# A β-strand and two helices on acyloxyacyl hydrolase

## The covered surface

The binder covers a mostly β-stranded surface of bacterial acyloxyacyl hydrolase, an enzyme that removes fatty acyl chains from lipopolysaccharide. The surface is rich in phenylalanine and arginine, so it offers both greasy patches and positive charge. Everything below, poses and rankings alike, was computed by structure prediction; nothing was measured at the bench.

Target sequence: MFALTASKTVWRSATLPLSLEIDGMVGMQSGVTKLGEVAIAPALRWSGFAWNDVVRTSVRAAPVGISYTSAVSPLETGPSGNGSRLLNWLFLEVALSRPADPSNEFFMRLHHRCAAYDLLNNYGANGDDFFAVGFRRRF

Starting binder sequence: HMSPAEMFMILEPEFRRLAEEDGIPGLSLSLELMMPMDEDDDEEEEEELEEEMREFLEAYEIIQGQ

This is the structural model for those sequences.
Amino acid sequence: MFALTASKTVWRSATLPLSLEIDGMVGMQSGVTKLGEVAIAPALRWSGFAWNDVVRTSVRAAPVGISYTSAVSPLETGPSGNGSRLLNWLFLEVALSRPADPSNEFFMRLHHRCAAYDLLNNYGANGDDFFAVGFRRRF
Amino acid sequence: HMSPAEMFMILEPEFRRLAEEDGIPGLSLSLELMMPMDEDDDEEEEEELEEEMREFLEAYEIIQGQ
Repeated sequence: MFALTASKTVWRSATLPLSLEIDGMVGMQSGVTKLGEVAIAPALRWSGFAWNDVVRTSVRAAPVGISYTSAVSPLETGPSGNGSRLLNWLFLEVALSRPADPSNEFFMRLHHRCAAYDLLNNYGANGDDFFAVGFRRRF
Repeated sequence: HMSPAEMFMILEPEFRRLAEEDGIPGLSLSLELMMPMDEDDDEEEEEELEEEMREFLEAYEIIQGQ
């Protein structure tokens, strides 16, 4: 599944290599199902690594977030209605760039989605895990 | 029927304009491929993932060539 993400830095620490960004994502599914997805998450970015003069490194973590899909997945359309269009969206990311070209990042990300709506029924059982690779252009 | 790479290529100049002309700081635009981690050993799904990875790498080369 491909996704396009826009991000805006909304806060920067004056003393630490720490910032807060707001990510907005639009997902485009291919293959068996054509589900659309949108998501929004606040993400903390830490860039304070000793080796940044060799490979510029940032870690981003989004401990909370929400996603919305255009339809319930076929795997989630049980008779109980456990499927949900609104899910909690989490990620942890490592972003790498060249010191001479810091505006272009390659990143690897772990995503976790879980049914926030279904927390009382079966917490974590309806969650999906994704590994992502991507590139980012920072302006 | 616009591909993700085409959408990136259309949006990138607009984000650049917002940053440079309107002075909006801290903007970024990303394209990513998300791959399910809980896959069974399904040969058809593995072939689809390999094709998507090839598409991602081609998109990366096109976009970086801009």

The binder is a small protein of 66 residues. Its strand, Leu27 to Pro36, paired through its backbone with two stretches of the target, Met1 to Thr9 and Asp129 to Phe139. Its first helix placed Phe8, Leu11 and Phe15 against target residues Leu4, Ala6, Phe135 and Phe139, while Glu12 formed a salt bridge with target Arg137. Its second helix laid Phe56, Tyr60 and Ile63 on target Phe135. This was the first incumbent.

## The helices over Phe2 and Phe135

The first design carried the swaps F8H and F56A, and it ranked far lower than the incumbent, which stayed in place. Phe8 had packed on target Leu4 and Phe135, and Phe56 on Phe2, Val133, Gly134 and Phe135. The new pose was too uncertain to give contacts for His8 or Ala56. A likely reason is the loss of two large aromatic side chains from a greasy surface, though the pair cannot be split.

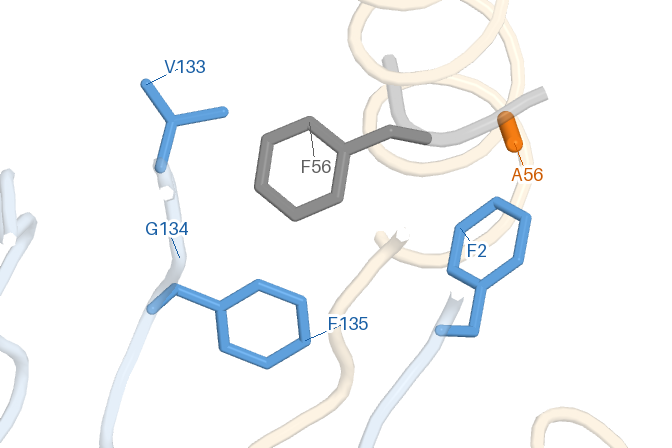
F56A on binder helix 2, laid onto the earlier design's pose, with target Phe2, Val133, Gly134 and Phe135 (old side chain gray, new one orange, target residues blue). The close-ups each come from a single predicted structure, whose polar contacts are dashed; the discussion ignores those that don't recur across predictions.

## The binder's strand

Next came E32M on the strand with E52Q on helix 2. This design ranked higher and became the incumbent. Glu32 had formed a salt bridge with target Arg109; Met32 gave that up, kept its backbone pairing with Ala3, and packed on Ala3, Thr5, Met25, Phe107 and Arg109. Gln52 still packed on Phe2 but lost Glu52's hydrogen bond to the backbone of Met1. Nearby, binder Ser28 and Ser30 gained hydrogen bonds to Ser7 and Thr5, while Ser30 lost one to Arg136. Wider nonpolar contact around Phe107 may have outweighed the lost charge pair.

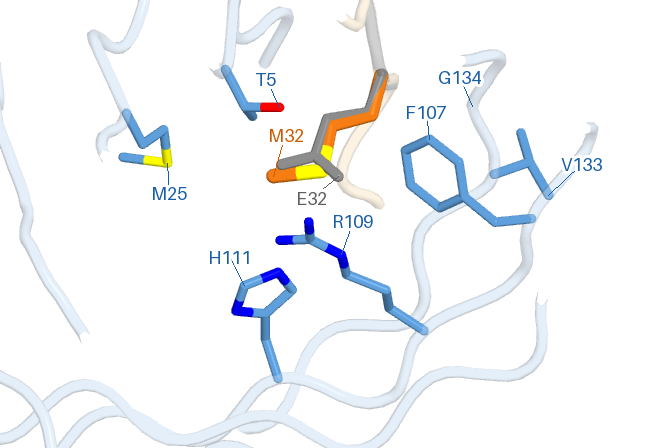
E32M on the binder's strand, with target Thr5, Met25, Phe107, Arg109, His111, Val133 and Gly134.

M34I and I63L together left the ranking about level, and the incumbent was kept. Ile34 held the backbone pairing with target Met1 and the packing on Phe130, but no longer packed on Met1 or His111. Leu63 matched Ile63, packing on Phe135 with its backbone hydrogen-bonded to Arg137. Both swaps exchanged one nonpolar side chain for another, which probably explains the small effect.

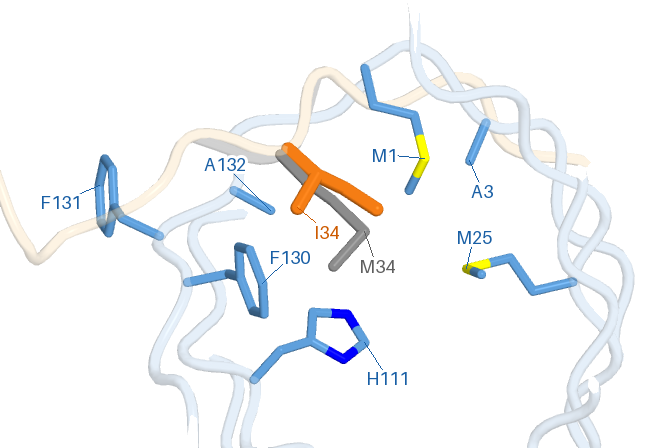
M34I on the binder's strand, with target Met1, Ala3, Met25, His111, Phe130, Phe131 and Ala132.

With L29K and S30D, the modelled interaction became far weaker, so the incumbent did not change. Leu29 had paired with the backbone of target Arg137. Ser30 had paired with Thr5, also hydrogen-bonded to it, and packed on Phe107 and Arg136. No trustworthy pose emerged for either replacement. Lys29 brought positive charge close to Arg137, a plausible source of trouble, but Asp30 changed at the same time.

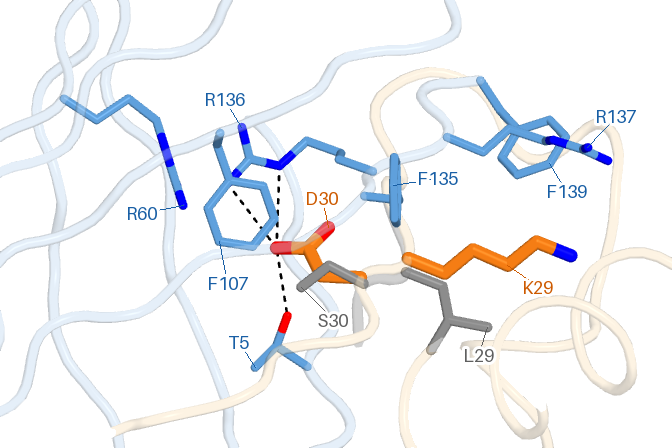
S30D and L29K on the binder's strand, with target Thr5, Arg60, Phe107, Phe135, Arg136, Arg137 and Phe139.

## Helix faces and the N-terminus

M7I on helix 1 and Q64M on helix 2 gave a design superior by the score, and it took over as the incumbent. Residue 7 moved its packing from target Met28 to Leu4. Gln64 had only grazed Asn104, whereas Met64 packed on both Asn104 and Phe135. The added nonpolar contact with Phe135 is a reasonable explanation, although the gain belongs to the pair.

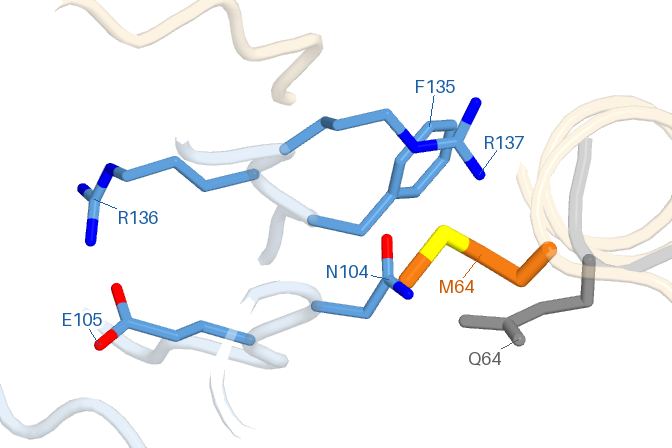
Q64M on binder helix 2, with target Asn104, Glu105, Phe135, Arg136 and Arg137.

The design with E12Q and Q52F was far inferior by the score, and the incumbent held. Gln12 kept a hydrogen bond to target Arg137 and still packed on Arg137 and Phe139, but the salt bridge was gone. Phe52 packed on Val133, giving up Gln52's packing on Phe2 and its hydrogen bond to the backbone of Met1. Binder Leu11 and Leu29 also lost their packing on Leu4. Losing the negative charge opposite Arg137 probably hurt, with Phe52 as a possible second cause.

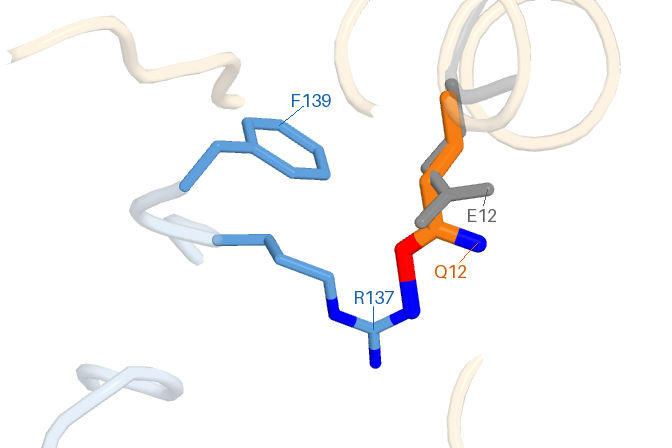
E12Q on binder helix 1, with target Arg137 and Phe139.

M2P and M9Q came next; predicted binding was stronger, and this design became the incumbent. Neither residue had a steady contact with the target before or after the change. The interface therefore does not explain the gain, and any effect on the binder's own fold would be a guess.

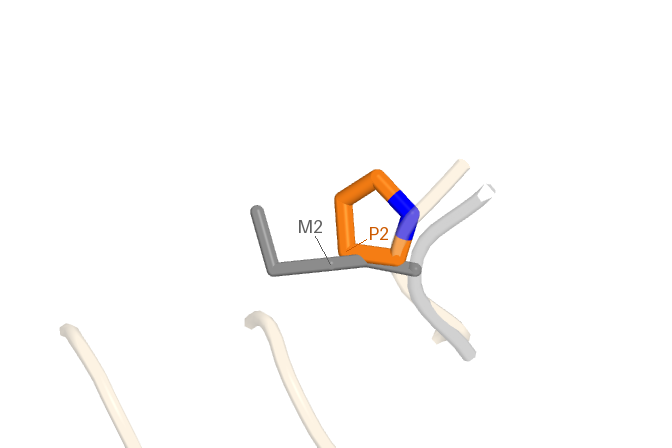
M2P near the binder's N-terminus, with no target residue close enough to be drawn.

## Around Leu4 and Arg137

E12N and L29T were combined in a design that ranked far lower, leaving the incumbent in place. Asn12 lost the salt bridge and only brushed target Arg137 and Phe139. Thr29 kept its backbone pairing with Arg137 but no longer packed on Leu4. The shorter, uncharged Asn and the smaller, more polar Thr each removed something this surface seemed to use.

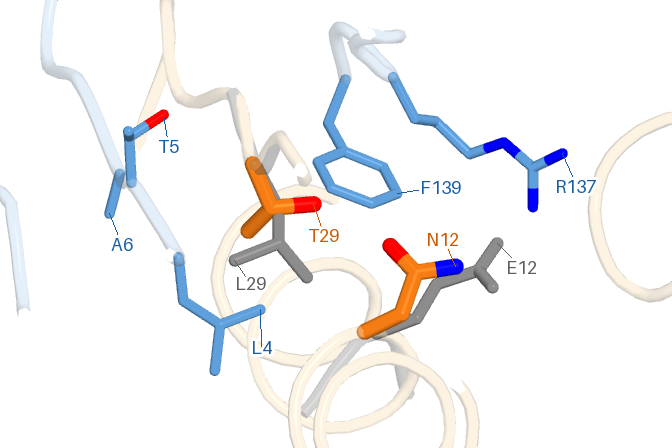
L29T and E12N, with target Leu4, Thr5, Ala6, Arg137 and Phe139.

P4A with M64F was predicted to bind far more weakly, and the incumbent stood. Pro4 had packed on target Phe2, while Ala4 made only marginal contact with Phe2 and Leu4. Phe64 still packed on Asn104 and Phe135 but lost Met64's contacts with Arg136 and Arg137. Binder Leu11 and Ala59 also lost contacts, with Leu4 and Phe135. A bulky ring may suit position 64 less well than methionine, but the Ala4 swap clouds the reading.

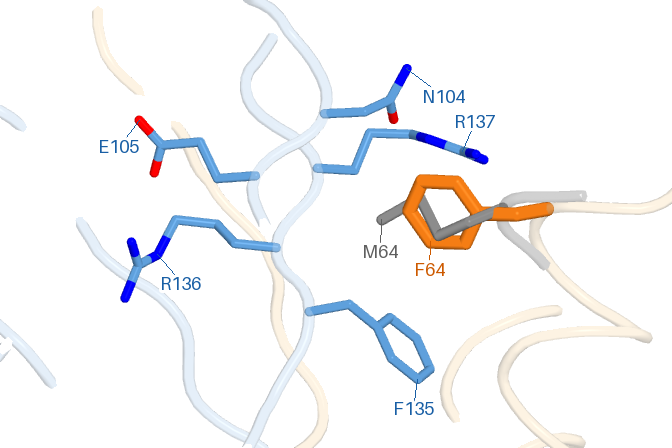
M64F on binder helix 2, with target Asn104, Glu105, Phe135, Arg136 and Arg137.

E12R and F56Y produced another far lower ranking, so nothing was carried forward. Arg12 replaced the salt bridge with a like charge near target Arg137 and packed only on Phe139. Tyr56 kept Phe56's packing on Phe2, Val133, Gly134 and Phe135. Charge repulsion at Arg137 is the simplest inference.

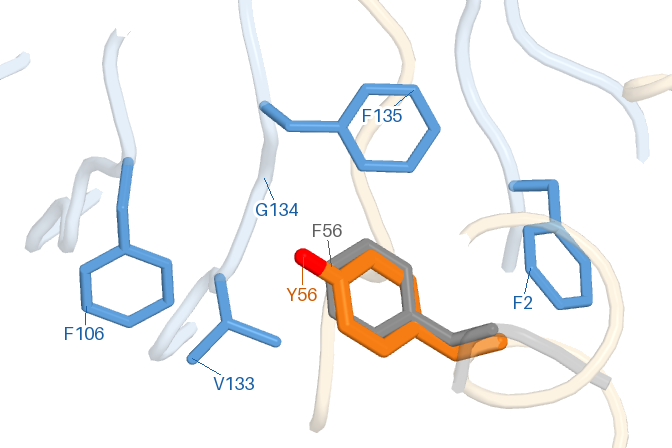
F56Y on binder helix 2, with target Phe2, Phe106, Val133, Gly134 and Phe135.

L27M plus L29A also left the modelled interaction far weaker, and the incumbent remained. Met27 kept its packing on target Lys8 and its pairing with Phe139. Ala29 kept its pairing with Arg137 but lost the packing on Leu4. Binder Phe8 and Leu31 picked up contact with Leu4, evidently without making up the difference. The smaller side chain at 29 is the likelier cause, since the contacts at 27 did not change.

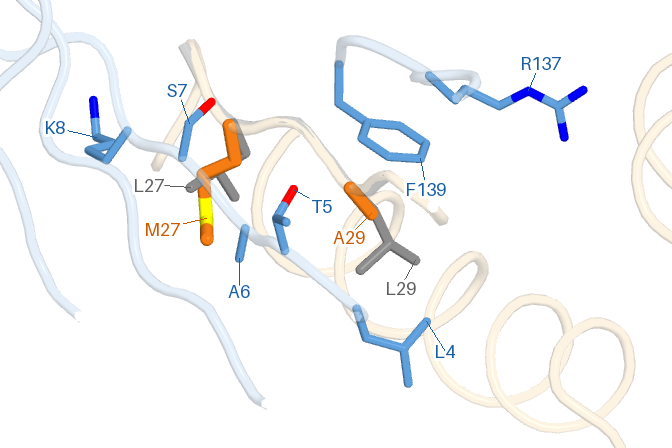
L29A and L27M on the binder's strand, with target Leu4, Thr5, Ala6, Ser7, Lys8, Arg137 and Phe139.

## Helix packing around Phe135

F8M and A19L, both on helix 1, made a design that ranked lower; the incumbent was retained. Met8 packed on target Leu4 as well as Phe135, and Leu19 packed on Phe139, which Ala19 had scarcely reached. On paper the contacts grew, so they do not account for the result.

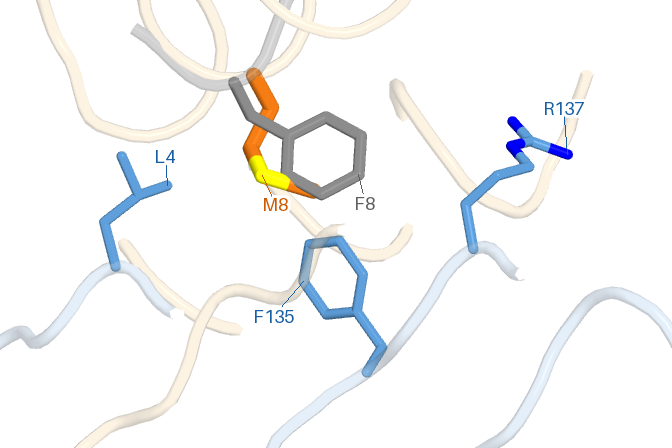
F8M on binder helix 1, with target Leu4, Phe135 and Arg137.

F15L and M64Q together gave weaker predicted binding, and neither was kept. Leu15 held on to target Phe139 but lost Ala6. Gln64 came only marginally close to Asn104 and Arg137, giving up Met64's packing on Phe135 and Arg136. Both swaps trimmed nonpolar contact, which fits the lower rank without dividing the blame.

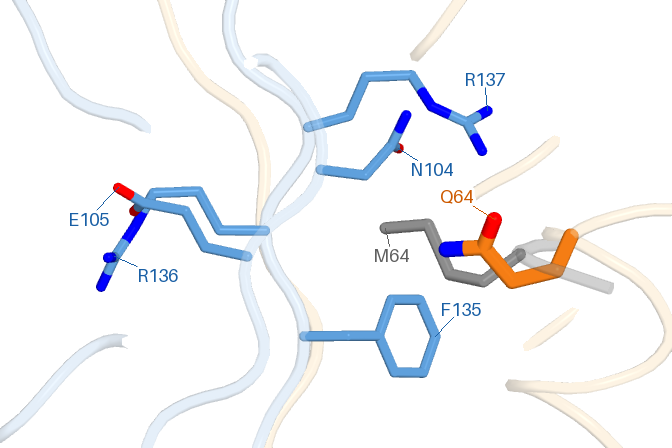
M64Q on binder helix 2, with target Asn104, Glu105, Phe135, Arg136 and Arg137.

## The strand center and helix 2

S30Q with F56Y scored about even with the incumbent, which was not replaced. Gln30 kept its pairing and hydrogen bond with target Thr5, and added a hydrogen bond to Arg136 and packing on Thr5 and Ala6. Tyr56 kept the packing of Phe56 and gained a hydrogen bond to the backbone of Gly134. Elsewhere, binder Ile7 lost Leu4, and Gly26 and Ser28 each lost a hydrogen bond. Gains and losses may simply have canceled.

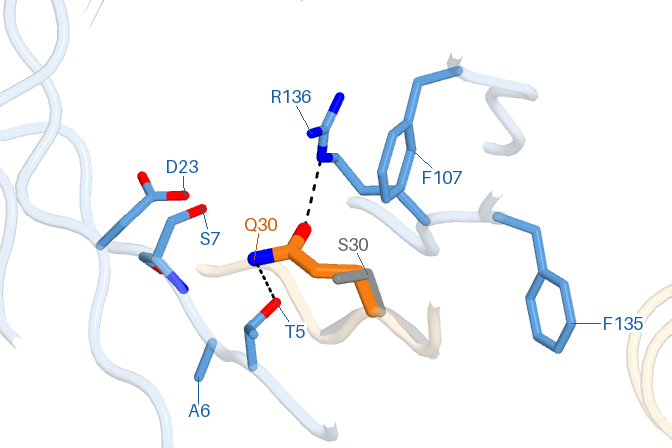
S30Q on the binder's strand, with target Thr5, Ala6, Ser7, Asp23, Phe107, Phe135 and Arg136.

I7L and F56L yielded a design inferior by the score, and the incumbent stayed. Leu7 packed on target Met28 instead of Leu4. Leu56 still packed on Phe2, Val133 and Phe135 but lost Gly134. The missing aromatic ring at 56 may have mattered, though Leu7 could have contributed.

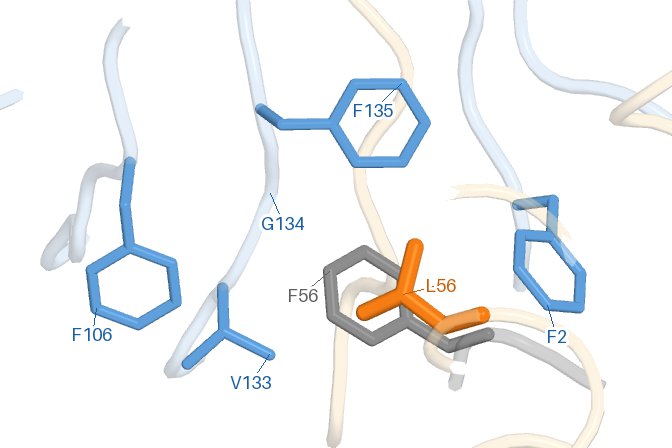
F56L on binder helix 2, with target Phe2, Phe106, Val133, Gly134 and Phe135.

The swaps S30F and F56I were predicted to weaken binding greatly, and the incumbent was unchanged. Phe30 packed widely, on target Thr5, Ala6, Ser7, Arg60, Phe107 and Arg136, but lost Ser30's additional hydrogen bond to Thr5. Ile56 kept only Phe2 of the four residues Phe56 had packed on. The smaller, non-aromatic side chain at 56 probably cost contact, while the share due to Phe30 stays unknown.

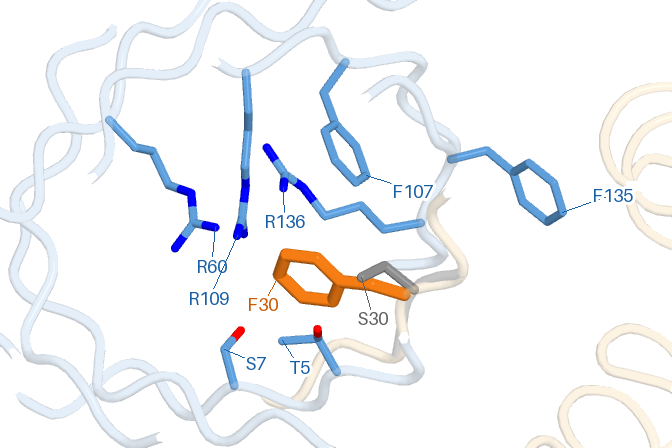
S30F on the binder's strand, with target Thr5, Ser7, Arg60, Phe107, Arg109, Phe135 and Arg136.

## Glu12, Leu29 and the strand's far end

E12V and L29N made a design that ranked far below the incumbent, which was kept. Val12 packed on target Arg137 but lost both the salt bridge and Phe139. Asn29 kept its backbone pairing with Arg137 and lost Leu4. The likely cost was a missing charge at 12, a polar side chain at 29, or both.

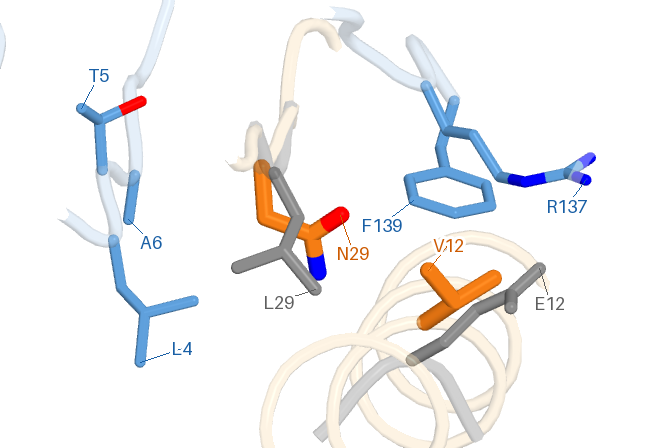
L29N and E12V, with target Leu4, Thr5, Ala6, Arg137 and Phe139.

I24V and M34Y led to a lower ranking, and the incumbent was not displaced. Val24 still packed on target Lys8. Tyr34 kept its pairing with Met1 and its packing on Met1 and Phe130, added Ala3, Met25 and Ala132, and lost His111. The broader contact does not explain the drop; the bulk of tyrosine may have been awkward there.

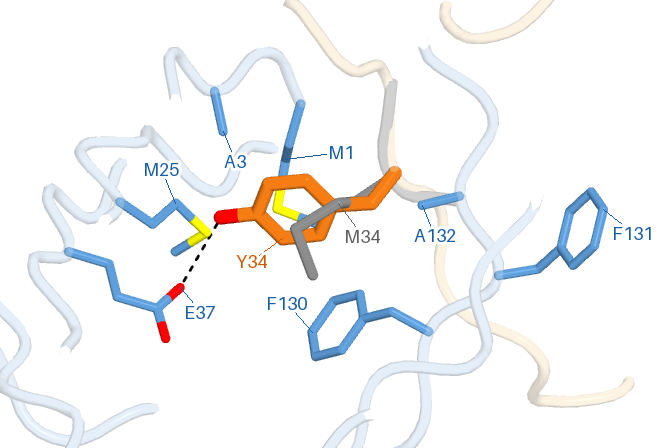
M34Y on the binder's strand, with target Met1, Ala3, Met25, Glu37, Phe130, Phe131 and Ala132.

## The best design

The best design was the one that introduced M2P and M9Q, which also carried E32M, E52Q, M7I and Q64M. It ranked far higher than the starting design.

Best binder sequence: HPSPAEIFQILEPEFRRLAEEDGIPGLSLSLMLMMPMDEDDDEEEEEELEEQMREFLEAYEIIMGQ

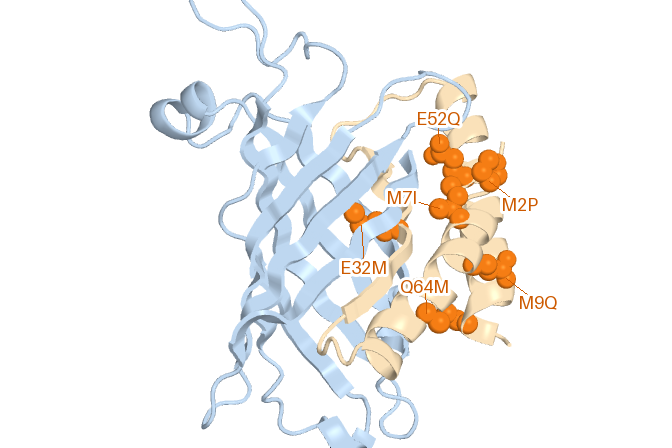
The whole complex, with the target pale blue, the binder pale orange, and the side chains that differ from the start shown as orange spheres.

## What this target wants from a binder

The predictions favor a strand that pairs with both target stretches, flanked by helices that bring nonpolar side chains to Phe2, Leu4 and Phe135. Pairing alone did not suffice: at position 29, Thr, Ala and Asn all kept the backbone bond to Arg137, yet their designs ranked far lower. Leucine, which reaches Leu4, is the safer choice, although each of those designs held a second swap.

Position 12 favors glutamate opposite target Arg137. Gln, Asn, Arg and Val all appeared in designs that fell far behind, again always with a partner. The case against Arg is somewhat clearer, because its partner, F56Y, also appeared in a design that held level.

Position 56 favors a large aromatic: Phe was best, Tyr looked tolerable, and Ala, Leu and Ile came with losses. Phe8 is also best kept, since both the His and Met designs ranked lower. At position 64, methionine is favored over Gln and Phe, with the usual doubt about paired swaps.

On the strand, Met32 suited the area around Phe107 even at the cost of a salt bridge with Arg109, so an available arginine does not always call for an acid. Position 34 accepted Met or Ile, while Tyr came with a lower rank. Position 30 accepted Ser or Gln; Asp and Phe appeared only in designs that fell far behind. What to avoid, then, is positive charge facing Arg137, small or polar side chains facing Leu4, and the assumption that more contact always means stronger predicted binding.